The target is bis(5'-nucleosyl)-tetraphosphatase (symmetrical) from Eubacteriales.

Target sequence: MEVHTIEEIHHKLRQNVSSHRYTHTLGVIDAAIYLANKYGENEEAAYMAALLHDYAKDFSKEQLEEYIRQNNLEVDEIMANAYQLIHGKVAAHIAKCEFNIYDENILNAIEYHTTGRKKMSKLEKIIYLADFIELGRNYIGVEELRMIAEENLDAAVLQAINNTINYVLSMGGLLHTNTVEARNSLLYRNK

Starting binder sequence: MEKEEARKIFLVIARAAFYIMQFVIRKAKSKKEYDALIKLLEELKKEMEGLIEEFGFDEDDPVYYEYLYKKKFIDGMIEYLRARQ

Every structure and outcome here was computed, so the verdicts reflect predicted interfaces rather than measured affinities.

## Candidate 1

Against the starting baseline, P to D at position 62 and K to R at position 70 were predicted to leave a far poorer binder. On the binder's third helix, P62 had rested against target E7 and H10, and K70 had formed a salt bridge with target D30. No reliable pose emerged, though an aspartate beside target E7 may have been repelled.

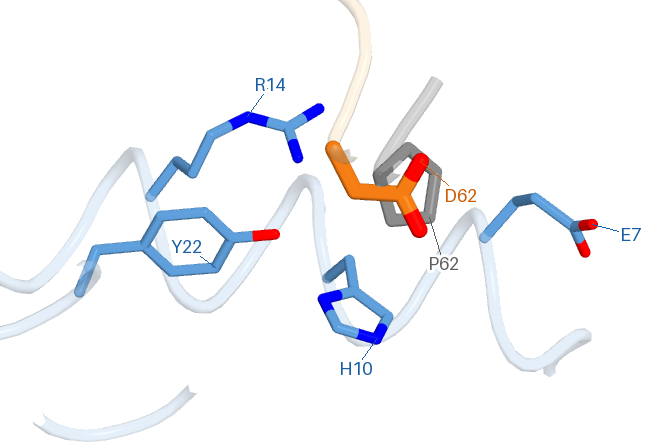
P to D at position 62 near target E7 and H10, with old side chains gray, new ones orange and target residues blue. These views use one predicted model apiece and draw its polar contacts as dashes; the text counts only contacts that most of the models share.

## Candidate 2

This candidate carried E to R at position 59 and D to Y at position 60, and greatly underperformed the baseline in predicted binding. In this binder loop, the E59 backbone had hydrogen-bonded to target R14, which D60 only grazed. The complex could not be modelled confidently; trading acids for a positive charge and a ring perhaps suited that arginine poorly.

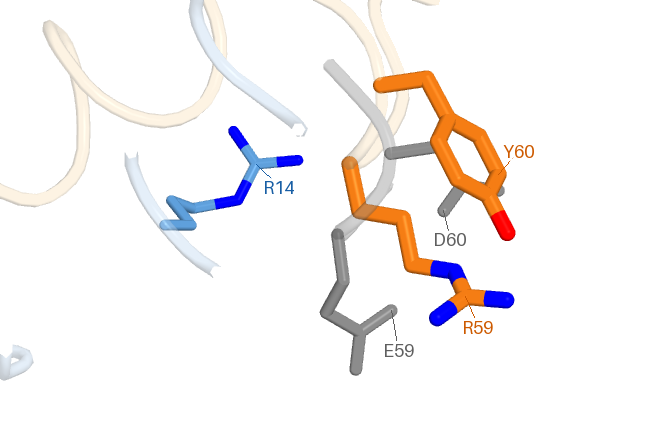
E to R at position 59 and D to Y at position 60, beside target R14.

## Candidate 3

R to Q at position 26 and Y to F at position 69 were expected to lower affinity sharply. Binder R26, on the first helix, had formed a salt bridge with target E143, despite lying near target R146. Glutamine kept a hydrogen bond but lacked the charge. Binder F69 still lay against target T23, L26 and G27 but lost L135. Either loss could have mattered.

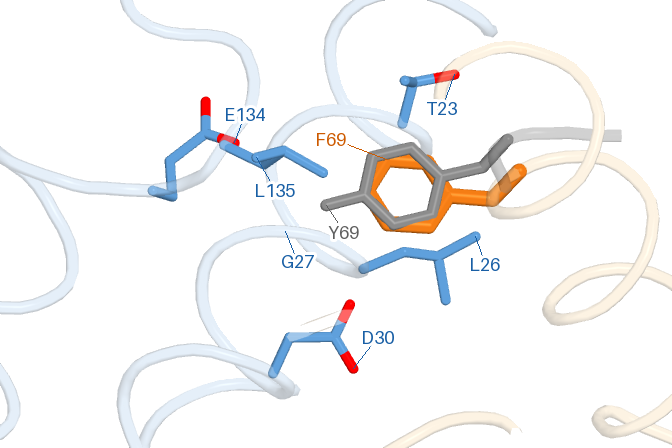
Y to F at position 69, near target T23, L26, G27 and L135.

## Candidate 4

According to the model, F to L at position 18, Y to W at position 69 and F to Y at position 73 likely diminished binding greatly. Binder F18 had covered target D30, A31 and Y34, while F73 met target L135 and G136. With no trustworthy pose, one can only suspect that resizing these side chains together spoiled a close fit.

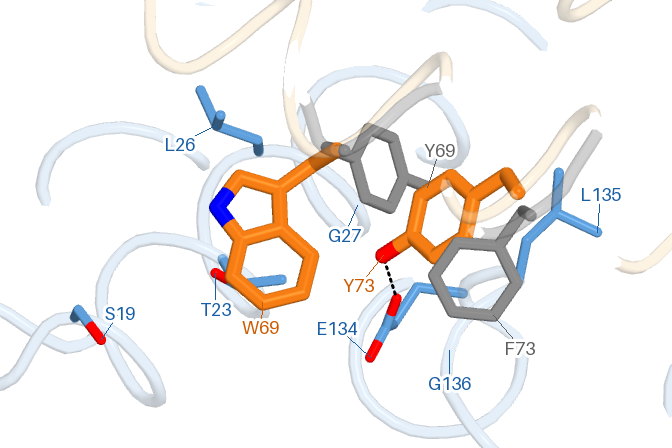
Y to W at position 69 and F to Y at position 73, near target L26, G27, L135 and G136.

## Candidate 5

With F to I at position 18 and R to H at position 26, modelled binding was much reduced. The pose was uncertain. Isoleucine lacks the flat ring that had met target Y34, and histidine, shorter and mostly neutral, was probably a weak partner for target E143.

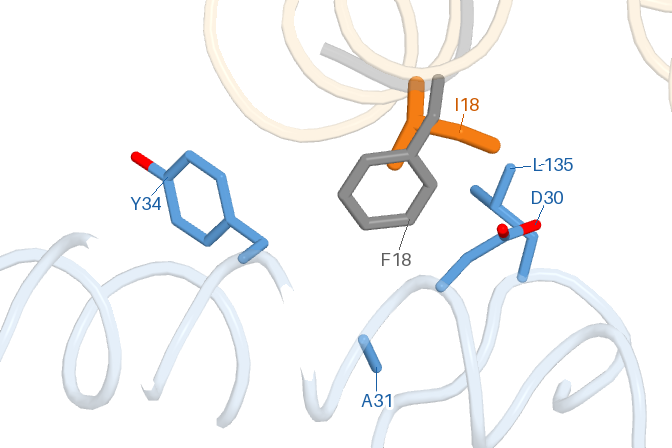
F to I at position 18, near target D30, A31 and Y34.

## Candidate 6

M to Y at position 21 and Q to F at position 22 were predicted to make a much poorer binder than the baseline. Both original residues had touched target L135, and binder Q22 had hydrogen-bonded to the backbone of target I133. No dependable pose was found. Phenylalanine cannot make that bond, and the rings may have crowded the site.

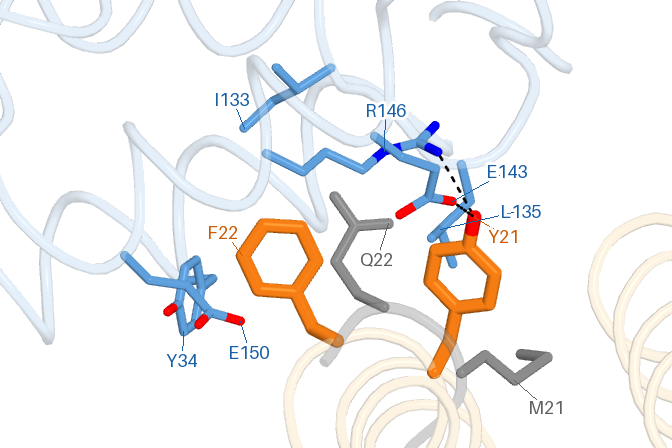
M to Y at position 21 and Q to F at position 22, near target I133 and L135.

## Candidate 7

Carrying Q to E at position 22 and F to R at position 23, this candidate fell far below the baseline in computed binding. Binder F23 had lain against target Y34 and E150. The new placement was unreliable, but the added glutamate may have been unwelcome near target E150.

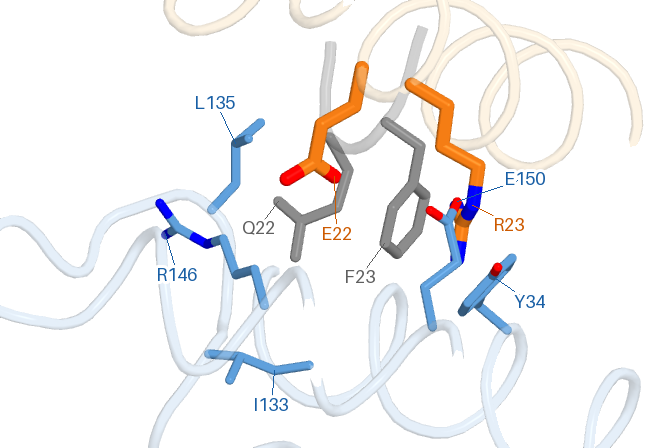
Q to E at position 22 and F to R at position 23, overlaid on the earlier pose near target Y34 and E150.

## Candidate 8

F to S at position 23, Y to E at position 65 and F to Q at position 73 were expected to weaken affinity severely. Binder Y65 had leaned on target R14 and Y22. No convincing pose remained, plausibly because small or polar side chains replaced so much aromatic surface.

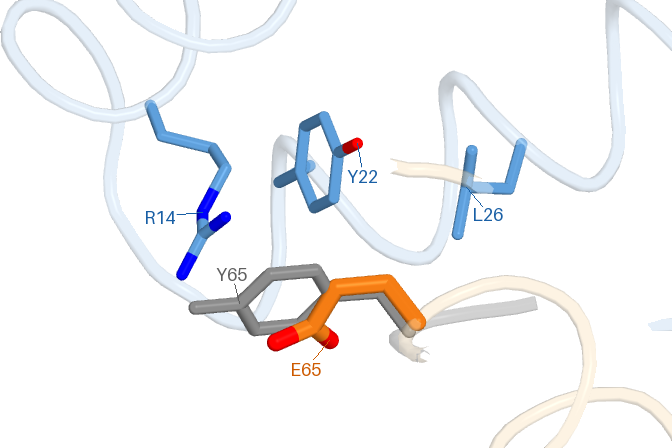
Y to E at position 65, near target R14 and Y22.

## Candidate 9

The model suggested that R to Y at position 26 and K to V at position 70 greatly diminished binding. Binder Y26 settled against target E143 and M147, V70 made no lasting contact, and R15 picked up target I33. The added packing apparently could not replace the salt bridges to target E143 and D30.

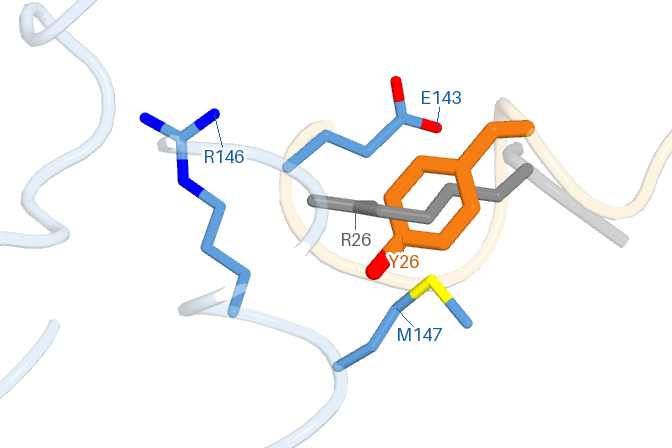
R to Y at position 26, near target E143 and M147.

## Candidate 10

With F to L at position 23 and I to Y at position 25, predicted binding was enhanced. Binder L23 kept target E150 but released Y34. Where I25 had made no steady contact, Y25 hydrogen-bonded to target E143. Binder Q22 now touched target Y34 and hydrogen-bonded to E150, while binder Y69 lost target L135. The new polar contacts may explain the gain, though neither mutation was tested alone. This candidate became the baseline.

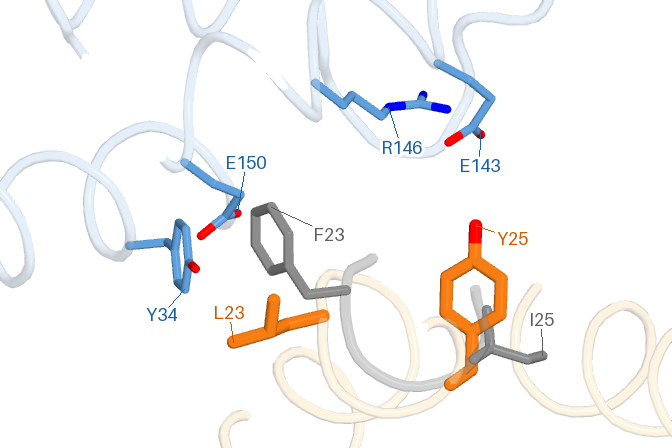
F to L at position 23 and I to Y at position 25, near target Y34, E143 and E150.

## Candidate 11

Against the new baseline, R to F at position 7 and M to A at position 21 were predicted to leave a far poorer binder. No pose was credible. Phenylalanine could not keep the salt bridge to target E7, and alanine was probably too short to reach target L135.

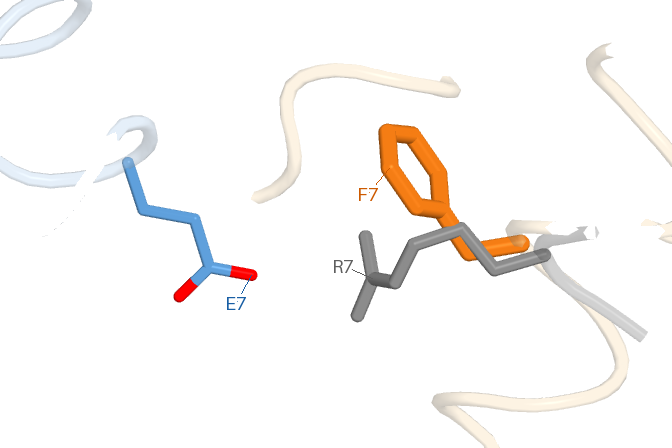
R to F at position 7, overlaid on the earlier pose beside target E7.

## Candidate 12

This candidate combined F to Y at position 18, Y to D at position 19 and Q to R at position 22, and outperformed the baseline in predicted binding. Binder Y18 retained the packing on target D30, Y34 and L135, while D19 gave up contact with target Y34. Binder R22 formed a salt bridge with target E150 and a hydrogen bond with Y34. Binder L23 gained target M147, and Y25 lost its bond to target E143. The new charge pair is a plausible but unisolated cause. These mutations were carried into the baseline.

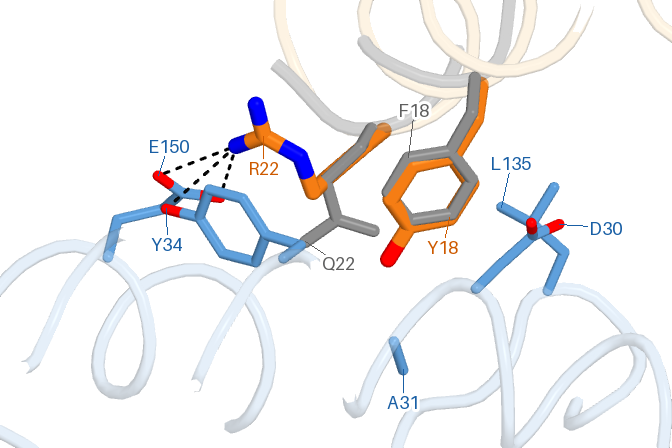
F to Y at position 18 and Q to R at position 22, near target D30, Y34 and E150.

## Candidate 13

M to L at position 21 and Y to H at position 65 were expected to lower affinity substantially. Binder L21 still touched target L135, and H65 kept its packing while adding a hydrogen bond to target R14. Elsewhere, binder R26 lost target M147 and binder Y69 lost a hydrogen bond to target D30. The local contacts did not explain so large a drop.

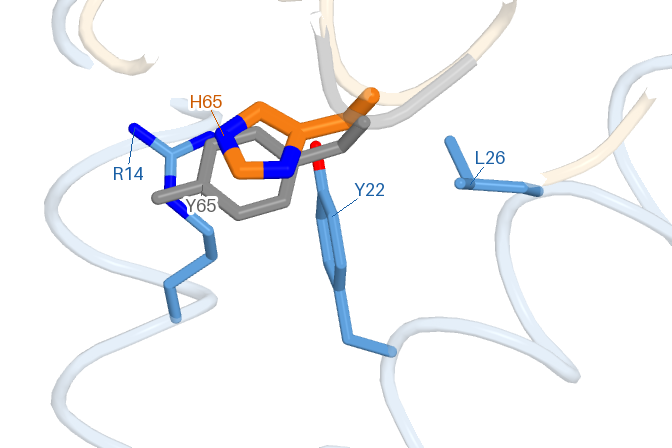
Y to H at position 65, near target R14 and Y22.

## Candidate 14

By the model's account, Y to F at position 18 and Y to K at position 65 likely diminished binding greatly. No reliable pose emerged. Earlier baselines had tolerated F18, so suspicion fell more on lysine, which replaced a ring with a positive charge beside target R14.

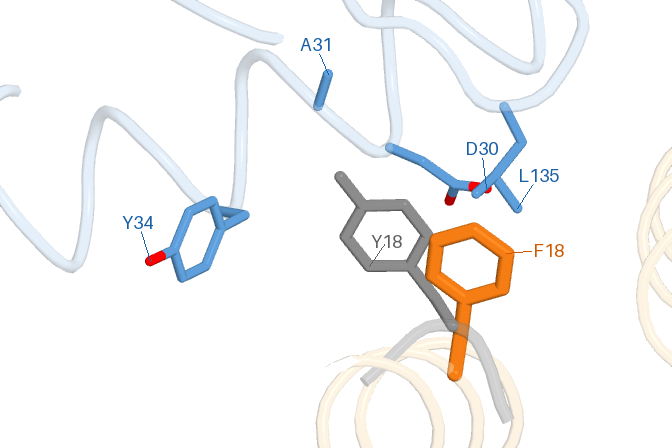
Y to F at position 18, overlaid on the earlier pose near target D30 and Y34.

## Candidate 15

With R to K at position 7, R to Y at position 15 and K to Q at position 70, computed binding was much reduced. The binder adopted a different pose, in which Y15 merely brushed target T23. Its salt bridges to target E7, E43 and D30 were gone, suggesting that they had helped fix its orientation.

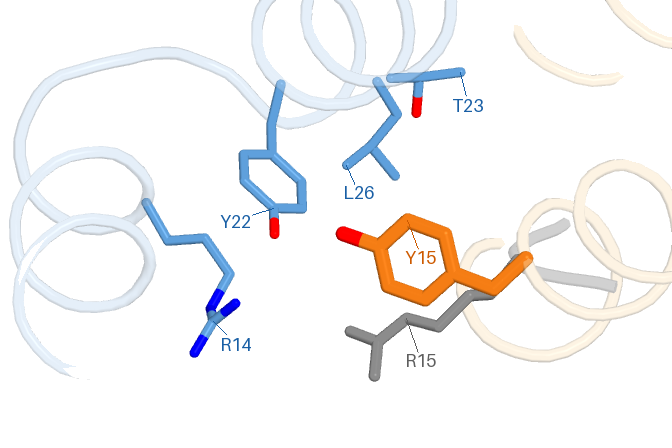
R to Y at position 15 near target Y22 and T23, with the old binder overlaid on the new pose.

## Candidate 16

D to S at position 60 and Y to H at position 65 were predicted to leave binding about unchanged, and the baseline stayed. Binder S60 only grazed target R14, as before. H65 again hydrogen-bonded to R14 and kept its packing. This pointed to L21 as the likelier problem in candidate 13, unless S60 compensated here.

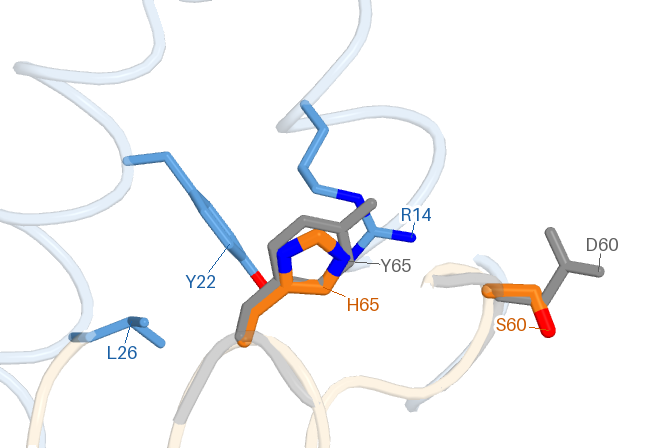
D to S at position 60 and Y to H at position 65, near target R14 and Y22.

## Candidate 17

Bearing E to K at position 66, Y to M at position 69 and K to E at position 70, this candidate greatly underperformed the baseline in modelled binding. Binder K66 took over the salt bridge to target D30, but M69 lacked the hydrogen bond to it. The pose shifted, gaining contacts with target M147 and E150 while breaking the bridges to target E7 and E43. Relocating the charge seemingly cost more than it gained.

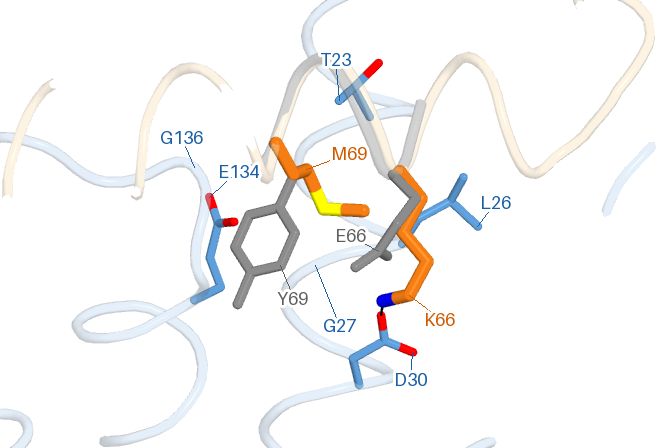
E to K at position 66 and Y to M at position 69 near target L26 and D30, with the old binder overlaid on the new pose.

## Candidate 18

R to V at position 22, R to D at position 26 and E to R at position 66 were expected to lower affinity steeply. The pose was undetermined. Any relief of repulsion near target D30 was presumably outweighed by removing the arginines facing target E150 and E143.

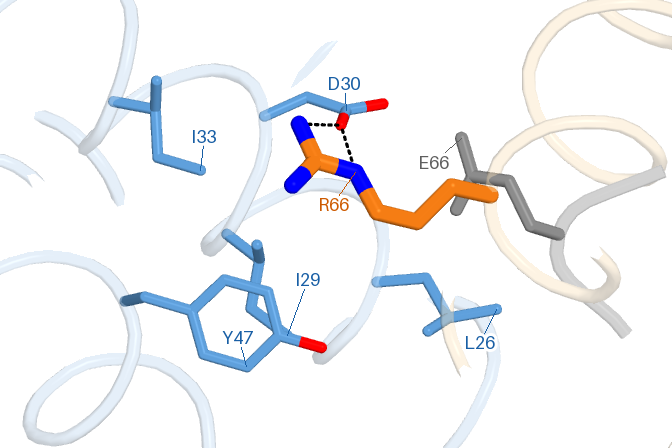
E to R at position 66, near target D30 and I33.

## The resulting design

Candidate 12, which included the mutations of candidate 10, was the best overall, with a confidently modelled interface and far better predicted binding than the start.

Final binder sequence: MEKEEARKIFLVIARAAYDIMRLVYRKAKSKKEYDALIKLLEELKKEMEGLIEEFGFDEDDPVYYEYLYKKKFIDGMIEYLRARQ

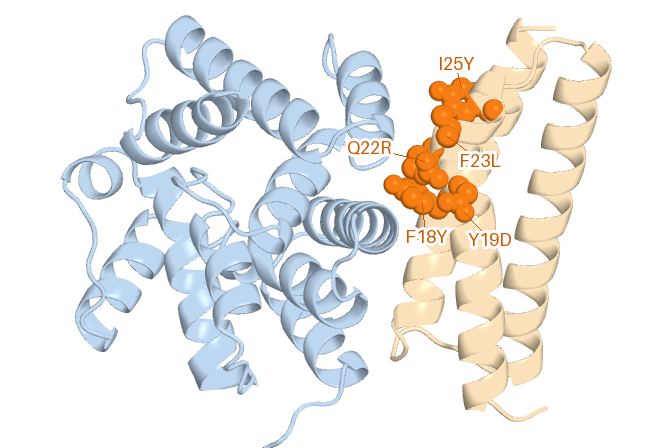
The final complex, with the target pale blue, the binder pale orange and mutated side chains as orange spheres.

## What the target favored

The predictions favored positive binder side chains opposite the target's acids: R7 with E7, R15 with E43, R22 with E150, R26 with E143 and K70 with D30. They also favored close packing: a binder ring at position 18 against target Y34, methionine at 21 and phenylalanine at 73 against target L135, leucine at 23 against target M147, and tyrosine at 69 over target L26 and G27. Binder position 65 accepted tyrosine or histidine beside target R14 and Y22.

The predictions argued against removing or relocating those positive charges, placing acids near target E7, E143 or E150, and resizing the packed residues at 18, 21, 69 and 73. Because mutations always came in groups, these preferences remain inferences.